The starting design is an antibody Fv that sits against a mostly helical face of its target, a polymerase nucleotidyl transferase domain-containing protein from the Terrabacteria group. All structures and outcomes here are computed predictions, untested by experiment.

Target: MAKIQNMKRDEAIAILTTYHESLKGFGVKSLFIFGSVARNEARLDSDVDLLVEFDKPVGLFTFIRLQRYLESILGCSVDLGTPDSVKSYLQDSVFKDVIRAI

Starting design: VH: EVQLVQSGAEVKKPGSSVKVSCKASGYIDEYSQSHWVRQAPGQGLEWIGEIHPEFIFTKYNQKFKDRATLTVDKSTSTAYMELSSLRSEDTAVYYCARPLNRSAPGALDVWGQGTLVTVSS VL: DIQMTQSPSSVSASVGDRVTITCKASQSVGSLLAWYQQKPGKSPKLLIYKANILQSGVPSRFSDSGSGTDFTLTISSLQPEDFATYFCQQSLGLPFTFGGGTKVEIK

Co-folded model of the target and the binder:
Amino acid sequence: MAKIQNMKRDEAIAILTTYHESLKGFGVKSLFIFGSVARNEARLDSDVDLLVEFDKPVGLFTFIRLQRYLESILGCSVDLGTPDSVKSYLQDSVFKDVIRAI
Amino acid sequence: EVQLVQSGAEVKKPGSSVKVSCKASGYIDEYSQSHWVRQAPGQGLEWIGEIHPEFIFTKYNQKFKDRATLTVDKSTSTAYMELSSLRSEDTAVYYCARPLNRSAPGALDVWGQGTLVTVSS
Amino acid sequence: DIQMTQSPSSVSASVGDRVTITCKASQSVGSLLAWYQQKPGKSPKLLIYKANILQSGVPSRFSDSGSGTDFTLTISSLQPEDFATYFCQQSLGLPFTFGGGTKVEIK
């Protein structure tokens, strides 16, 4: 039986770093990993949970295109948000494990 | 189910250019990058670059950055690789390839049949 | 660039033999390693990705072990259709780089 491989934190960081210049093209200032990938607890079907900060506000179109681009370079589903969008009751759990990737 | 069909073999003089096409047929995920890889006769594989068909972001192996140009025509589902200032060491089979969309970044699971480019004087 | 060093460059083997091919990266590539099989005049065929996941339709006699810098492809019982050249490839960083190849020949 083949062993299932999960997205590792260091792999996600390395990929995001490799494509850093393309991410700047979307206006990305900072990109953070949180959730199961940040803890190295991701399963094969886990989303990669990311928080993005932009140099300046972007519209919904740019946000969705960035999410799709991130999925294409990571090869898995991405849950993309901004730090300000994290609900107050989730802030402790999200930011406890957050890791800066860019 | 997905097939990549490349243009035919070419014979070129040193100093000229070649443009290889790669047409996708069947269903393809529009968010997967198209890659180009070459193989000199009896040699290993060498990555040339990639292009994202939706965003048109390109990345090149620095060895080729001044001579290679990757483009896509979304209306015909066709990717192109142009290599200029050809030399005899550019004689190789040129492949287009695409990665798995969800399973592994950069694993190339769909390959074109290859295009032989021969550079000779 | 991340250099990928394969060994041996060739191996002569008989049907039924166990064949082992080694791939070493100049720096860690985590688990982002793939193996390809290539027959003369044909395109490469993906066998294994993420270091140990068999591509659909690939026989279970193919396996990989390792992570980081050292990886091993094993063919547990060589079959007539397995005589080919095998390449490893890392996909952690750009440019993607391939090993030099290992030709598996009939003895």

Numbering is sequential along each chain. Antibody residues are marked VH or VL, and unmarked residues belong to the target.

In CDR-H2, VH Phe55 and Phe57 rest on the target's Phe26 and Tyr69, VH Glu54 pairs with Arg65, and VH Glu50 hydrogen-bonds to Tyr19. In CDR-H1, VH Tyr31 lies against Arg68. VL mainly covers the helix carrying Glu11 and Tyr19.

## Variant 1

Changing VH tyrosine 31 to aspartate and VH glutamine 33 to phenylalanine improves the modelled interface. VH Asp31 keeps the contact with Arg68 and adds a salt bridge. Where glutamine only brushed Ser72 and Ile73, VH Phe33 packs against both and against Tyr19. Charge pairing and fuller packing may each contribute, and both substitutions carry forward in the best design so far.

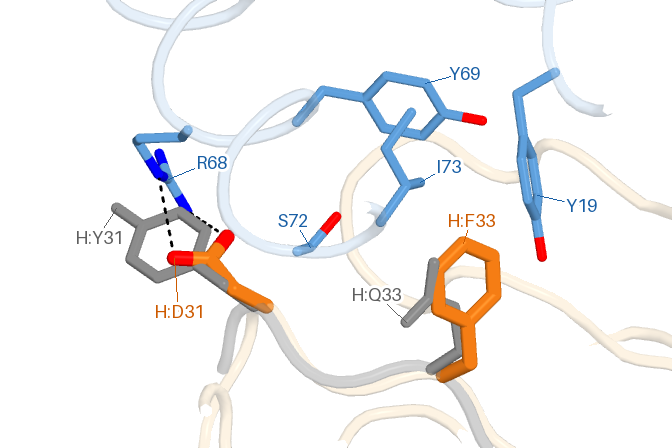
VH glutamine 33 to phenylalanine and tyrosine 31 to aspartate near target Tyr19, Arg68 and Ile73, with old side chains gray, new ones orange and the target blue. Here and below, any dashes link polar atoms that lie close in one sampled model; only those that persist from model to model count as bonds in the text.

## Variant 2

With VH glutamate 54 to glutamine, phenylalanine 55 to valine and phenylalanine 57 to tryptophan, the modelled interface is essentially unchanged. VH Gln54 trades the Arg65 salt bridge for a hydrogen bond, VH Val55 still reaches Phe26 and Tyr69, and VH Trp57 retains only Ser22. VH Asp31 also loses its salt bridge. The contacts do not explain why these losses are tolerated. Variant 1 remains the best design so far.

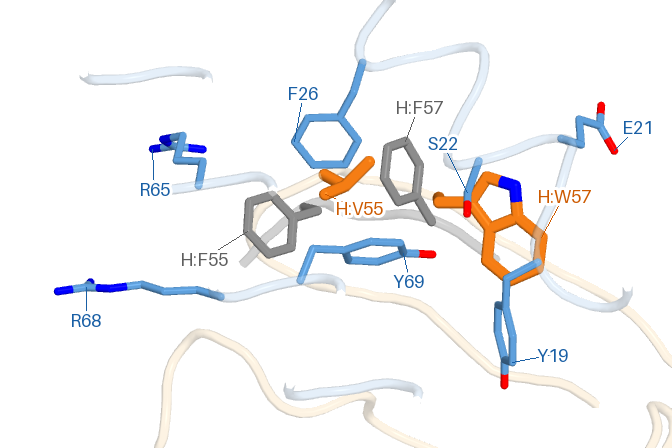
VH phenylalanine 57 to tryptophan and phenylalanine 55 to valine, near target Ser22, Phe26 and Tyr69.

## Variant 3

VH serine 103 to arginine and VL serine 31 to threonine leave the modelled interface about level. VH Arg103 only skims the target, as serine did. VL Thr31, which retains a hydroxyl, preserves the hydrogen bonds to Glu11 and adds contact with Gln5. Neither substitution is kept.

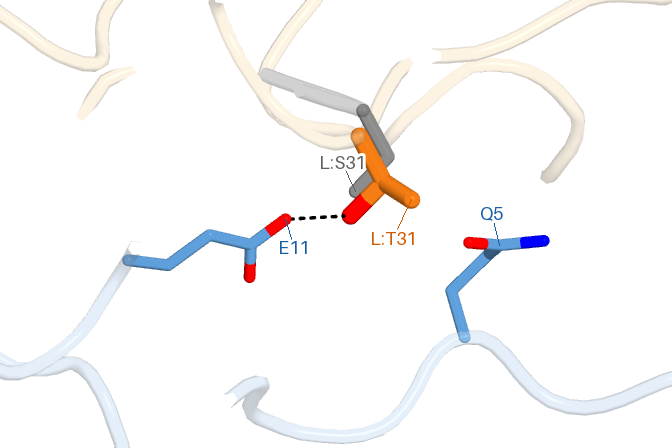
VL serine 31 to threonine, beside target Gln5 and Glu11.

## Variant 4

This variant changes VH phenylalanine 33 to isoleucine, VH lysine 59 to leucine and VL isoleucine 53 to leucine. The modelled interface deteriorates. VH Ile33 meets Tyr69 but gives up Tyr19, Ser72 and Ile73. VH Leu59 cannot make lysine's hydrogen bond to the Thr18 backbone and moves from Tyr19 to Glu21 and Ser22, while VL Leu53 leaves Gln5. Since VH Glu50 also releases Tyr19, uncovering that ring is a plausible cause.

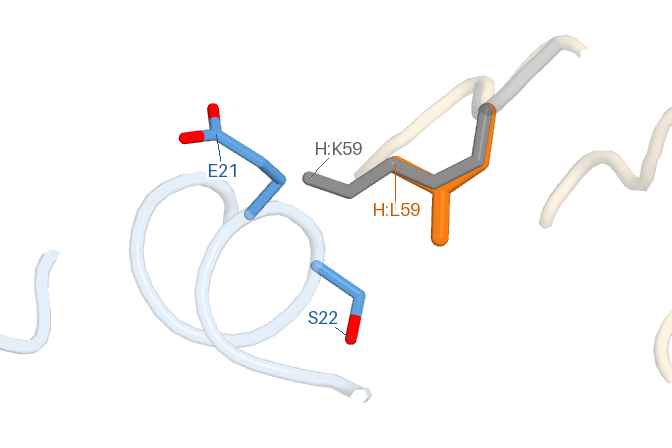
VH lysine 59 to leucine near target Glu21 and Ser22, with the old binder overlaid on the new pose.

## Variant 5

After VH serine 32 to threonine, phenylalanine 55 to aspartate and alanine 104 to proline, the modelled interface improves. VH Asp55 gives up packing with Phe26 and Arg65 but hydrogen-bonds to Ser22 and Tyr69, whose hydroxyls suit a carboxylate. VH Phe57 shifts toward Glu21, and VH Lys59 now bonds to Ser22.

VH Thr32 has no lasting target contact, and VH Pro104 only grazes Gly75, though proline may stiffen the loop. Their separate effects are unknown, and all three substitutions join the best design so far.

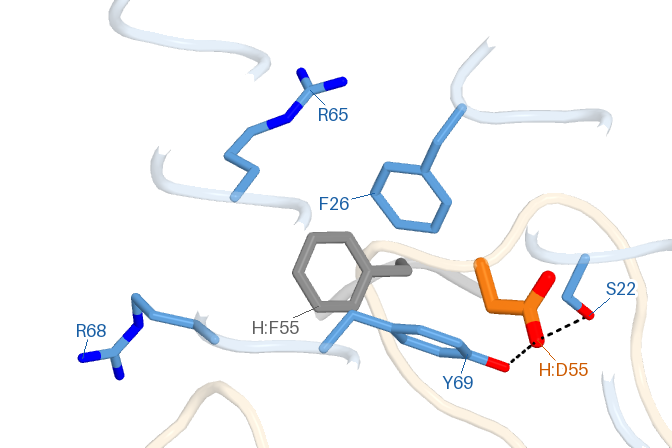
VH phenylalanine 55 to aspartate, among target Ser22, Phe26, Arg65 and Tyr69.

## Variant 6

VH aspartate 31 to tyrosine and arginine 102 to isoleucine make the modelled interface deteriorate. VH Ile102 settles against Glu71, Ser72 and Gly75, where arginine sat loosely. However, the neutral VH Tyr31 cannot form the Arg68 salt bridge, and VH Asp55 loses its bonds to Ser22 and Tyr69. These polar losses may outweigh the added packing.

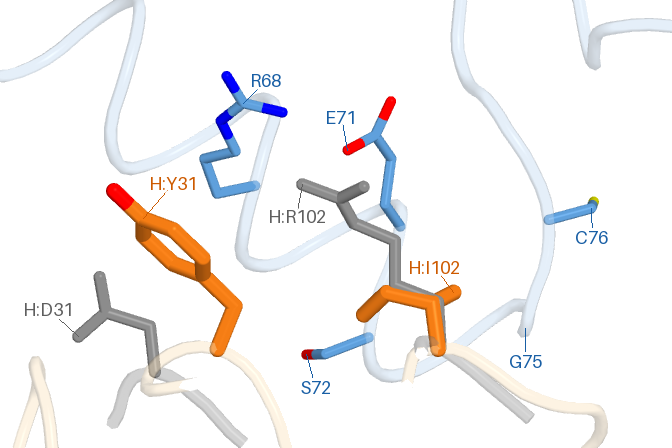
VH arginine 102 to isoleucine and aspartate 31 to tyrosine, near target Arg68, Glu71 and Ser72.

## Variant 7

VH histidine 52 to phenylalanine accompanies VH aspartate 55 to phenylalanine and VL serine 31 to threonine, and the modelled interface deteriorates sharply. VH Phe52 adds contact with Ser72, and VL Thr31 still holds Glu11. VH Phe55 regains Phe26 and Arg65 but cannot hydrogen-bond to Ser22 or Tyr69, which probably accounts for part of the decline.

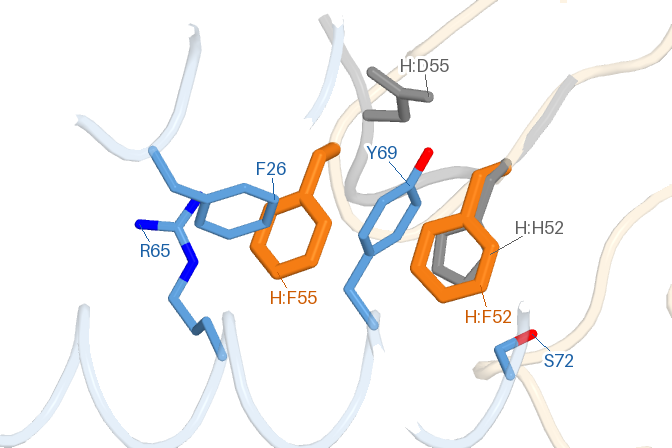
VH aspartate 55 and histidine 52, each to phenylalanine, near target Phe26, Tyr69 and Ser72, with the old binder overlaid on the new pose.

## Variant 8

With VH aspartate 55 to phenylalanine and serine 103 to proline, the modelled interface deteriorates. VH Pro103 brushes Gly75 just as serine did, while VH Phe55 again exchanges hydrogen bonds for ring packing. This suggests that aspartate suits the site better, although proline could also affect its own loop.

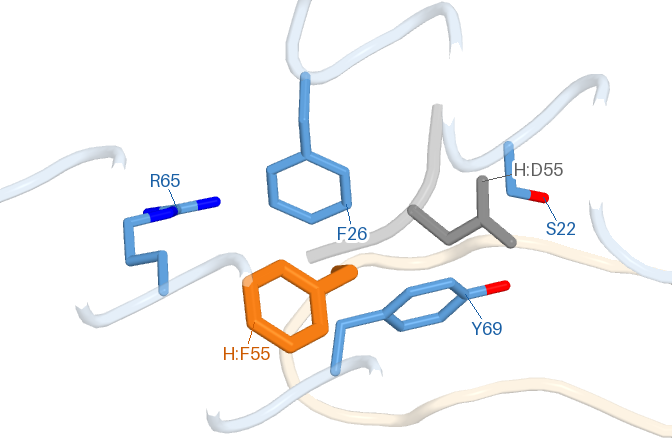
VH aspartate 55 to phenylalanine, among target Ser22, Phe26, Arg65 and Tyr69.

## Variant 9

The substitutions are VH phenylalanine 33 to isoleucine and proline 104 to glutamate. The modelled interface deteriorates greatly. Phenylalanine spanned Tyr19, Tyr69, Ser72 and Ile73, but VH Ile33 reaches only Ser72, apparently too small to fill the site. VH Glu104 stays marginal at Gly75, and VH Asp55 loses Ser22 and Tyr69.

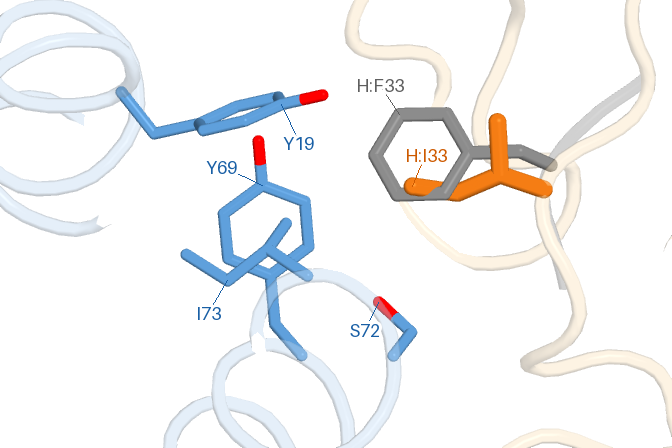
VH phenylalanine 33 to isoleucine, facing target Tyr19, Tyr69, Ser72 and Ile73.

## Variant 10

On changing VL serine 31 to histidine and VL leucine 94 to histidine, the modelled interface deteriorates. VL His31 keeps Glu11 and adds Gln5, and VL His94 stays on Thr18 and Tyr19. Yet the antibody shifts, perhaps to accommodate the rings, and VH Glu54 loses its salt bridge to Arg65. Local contacts can survive while distant ones break.

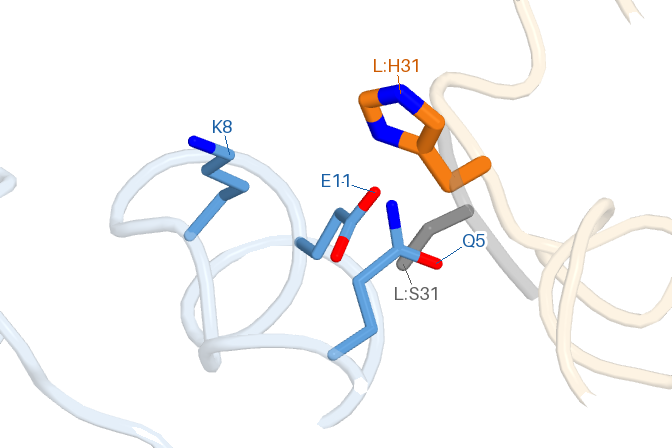
VL serine 31 to histidine, near target Gln5, Lys8 and Glu11.

## Variant 11

VH histidine 52 to phenylalanine with proline 104 to alanine brings a deterioration of the modelled interface. VH Phe52 still meets Tyr69 and VH Ala104 still grazes Gly75, so their own contacts explain little. The cost may be indirect, since VH Asp55 disengages from Ser22 and Tyr69.

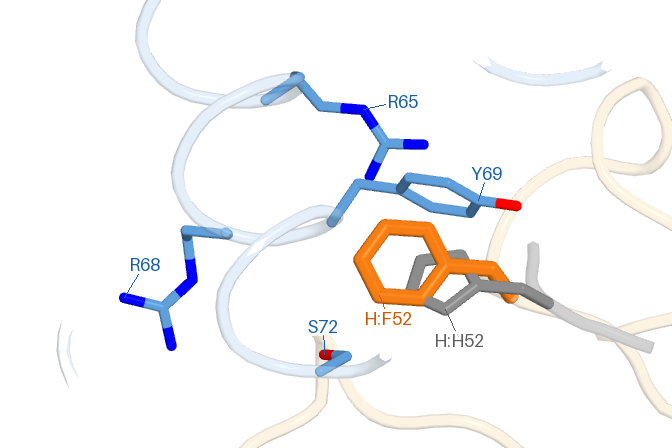
VH histidine 52 to phenylalanine, beside target Tyr69 and Ser72.

## Variant 12

Combining VH phenylalanine 57 to serine, VH serine 103 to arginine and VL phenylalanine 96 to tyrosine makes the modelled interface deteriorate severely. The small VH Ser57 hardly reaches Ser22, whereas the ring covered both Glu21 and Ser22. VH Arg103 remains peripheral. VL Tyr96 gains a hydrogen bond to Tyr19, seemingly too little to offset the lost packing.

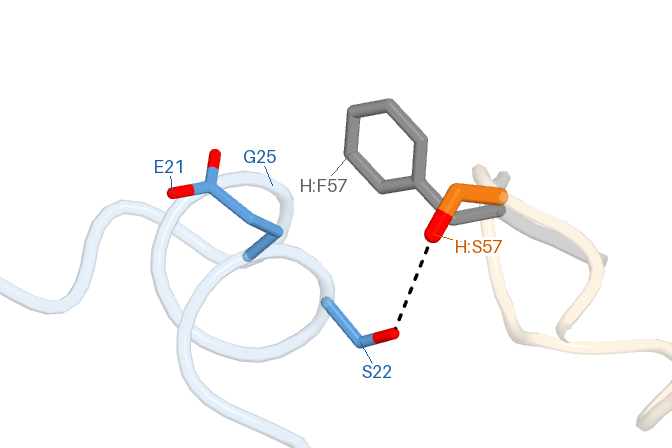
VH phenylalanine 57 to serine, near target Glu21, Ser22 and Gly25.

## Variant 13

With VH histidine 52 to phenylalanine, glutamate 54 to proline and phenylalanine 57 to serine, the modelled interface deteriorates steeply. VH Phe52 adds Ser72, but VH Pro54 abandons Arg65. VH Ser57 bonds to Ser22 and Tyr69 while VH Asp55 loses those same partners. The new bonds thus appear only to replace old ones, leaving the lost salt bridge uncompensated.

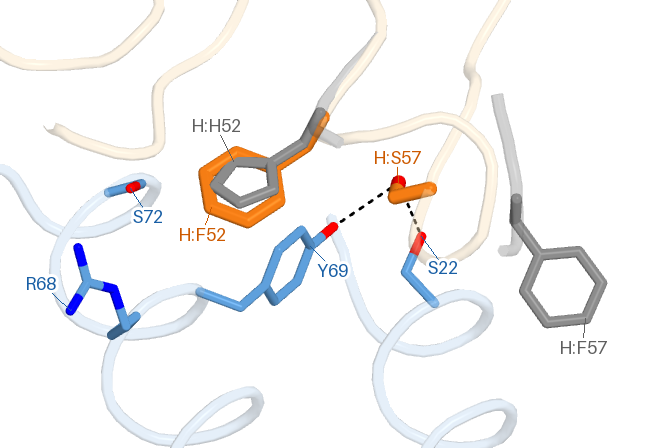
VH phenylalanine 57 to serine and histidine 52 to phenylalanine near target Ser22, Tyr69 and Ser72, with the old binder overlaid on the new pose.

## Variant 14

Here VH glutamate 54 to valine joins VH lysine 59 to valine, and the modelled interface deteriorates. VH Val54 touches Arg65 but cannot pair with its charge. VH Val59 loses the Ser22 hydrogen bond and most contact with Tyr19. VH Asp31 and Asp55 both pick up the target's Arg65, apparently without making up the difference.

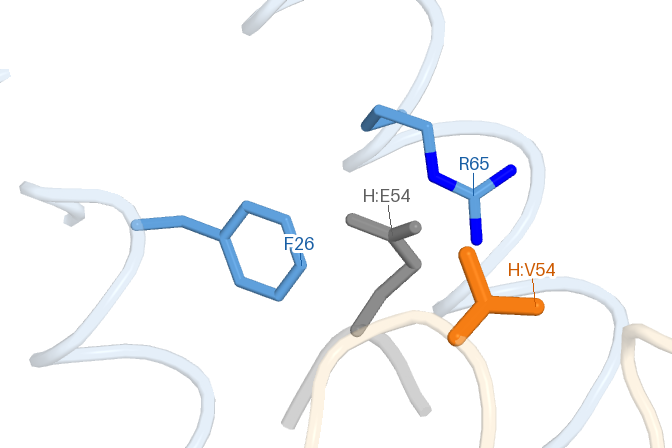
VH glutamate 54 to valine, near target Phe26 and Arg65.

## Variant 15

VH aspartate 31 to serine and phenylalanine 33 to leucine produce a large deterioration in the modelled interface. VH Ser31 touches Arg68 and makes a backbone hydrogen bond to Ser72, but the salt bridge is gone. VH Leu33 only skims Tyr19, Ser72 and Ile73, suggesting, as isoleucine did, that hydrophobicity alone cannot replace the ring.

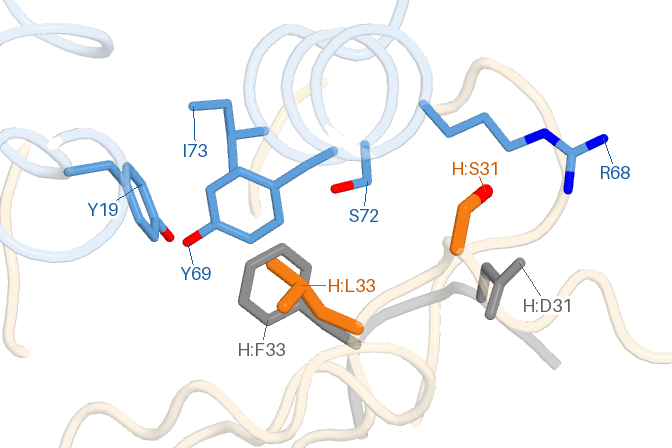
VH phenylalanine 33 to leucine and aspartate 31 to serine, near target Tyr19, Arg68 and Ser72.

## Variant 16

Following VH aspartate 31 to tyrosine, VH histidine 52 to phenylalanine and VL isoleucine 53 to threonine, the modelled interface deteriorates. Both new VH residues engage Ser72, and VL Thr53 loses a faint contact with Leu44. Likelier costs are the Arg68 salt bridge, reduced to packing, and the lost hydrogen bonds of VH Asp55.

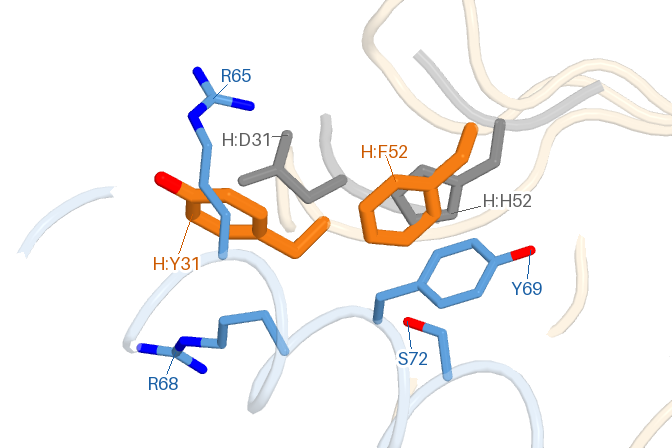
VH aspartate 31 to tyrosine and histidine 52 to phenylalanine, near target Arg68, Tyr69 and Ser72.

## The resulting design

Variant 5 is the best overall, differing from the start by VH Asp31, Thr32, Phe33, Asp55 and Pro104. Its modelled interface is greatly improved over the starting one and is predicted with moderate confidence.

Final design: VH: EVQLVQSGAEVKKPGSSVKVSCKASGYIDEDTFSHWVRQAPGQGLEWIGEIHPEDIFTKYNQKFKDRATLTVDKSTSTAYMELSSLRSEDTAVYYCARPLNRSPPGALDVWGQGTLVTVSS VL: DIQMTQSPSSVSASVGDRVTITCKASQSVGSLLAWYQQKPGKSPKLLIYKANILQSGVPSRFSDSGSGTDFTLTISSLQPEDFATYFCQQSLGLPFTFGGGTKVEIK

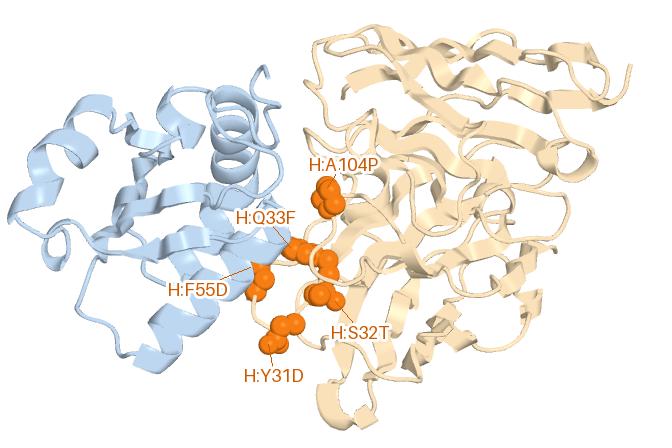
The final complex, with the target pale blue, the binder pale orange and side chains that differ from the start as orange spheres.

Because substitutions always came in groups, preferences at single positions are inferences. The predictions favor an aromatic ring at VH 33, spanning Tyr19, Tyr69, Ser72 and Ile73. Around it they favor acidic side chains: VH Asp31 for Arg68, VH Asp55 for Ser22 and Tyr69, and VH Glu54 for Arg65, where glutamine also seems tolerated. They also favor a large ring at VH 57, histidine at VH 52, and VH Glu50 and Lys59 against the target's Tyr19. A small hydroxyl side chain at VL 31 suits Glu11, while VH Pro105 and VL Leu32, Leu92 and Leu94 supply nonpolar packing.

The predictions argue against aliphatic residues at VH 33, 54 or 59, serine at VH 57, phenylalanine at VH 52, and paired histidines at VL 31 and 94. They also disfavor extra packing that comes at the expense of the hydrogen bonds from VH Asp55 to Ser22 and Tyr69.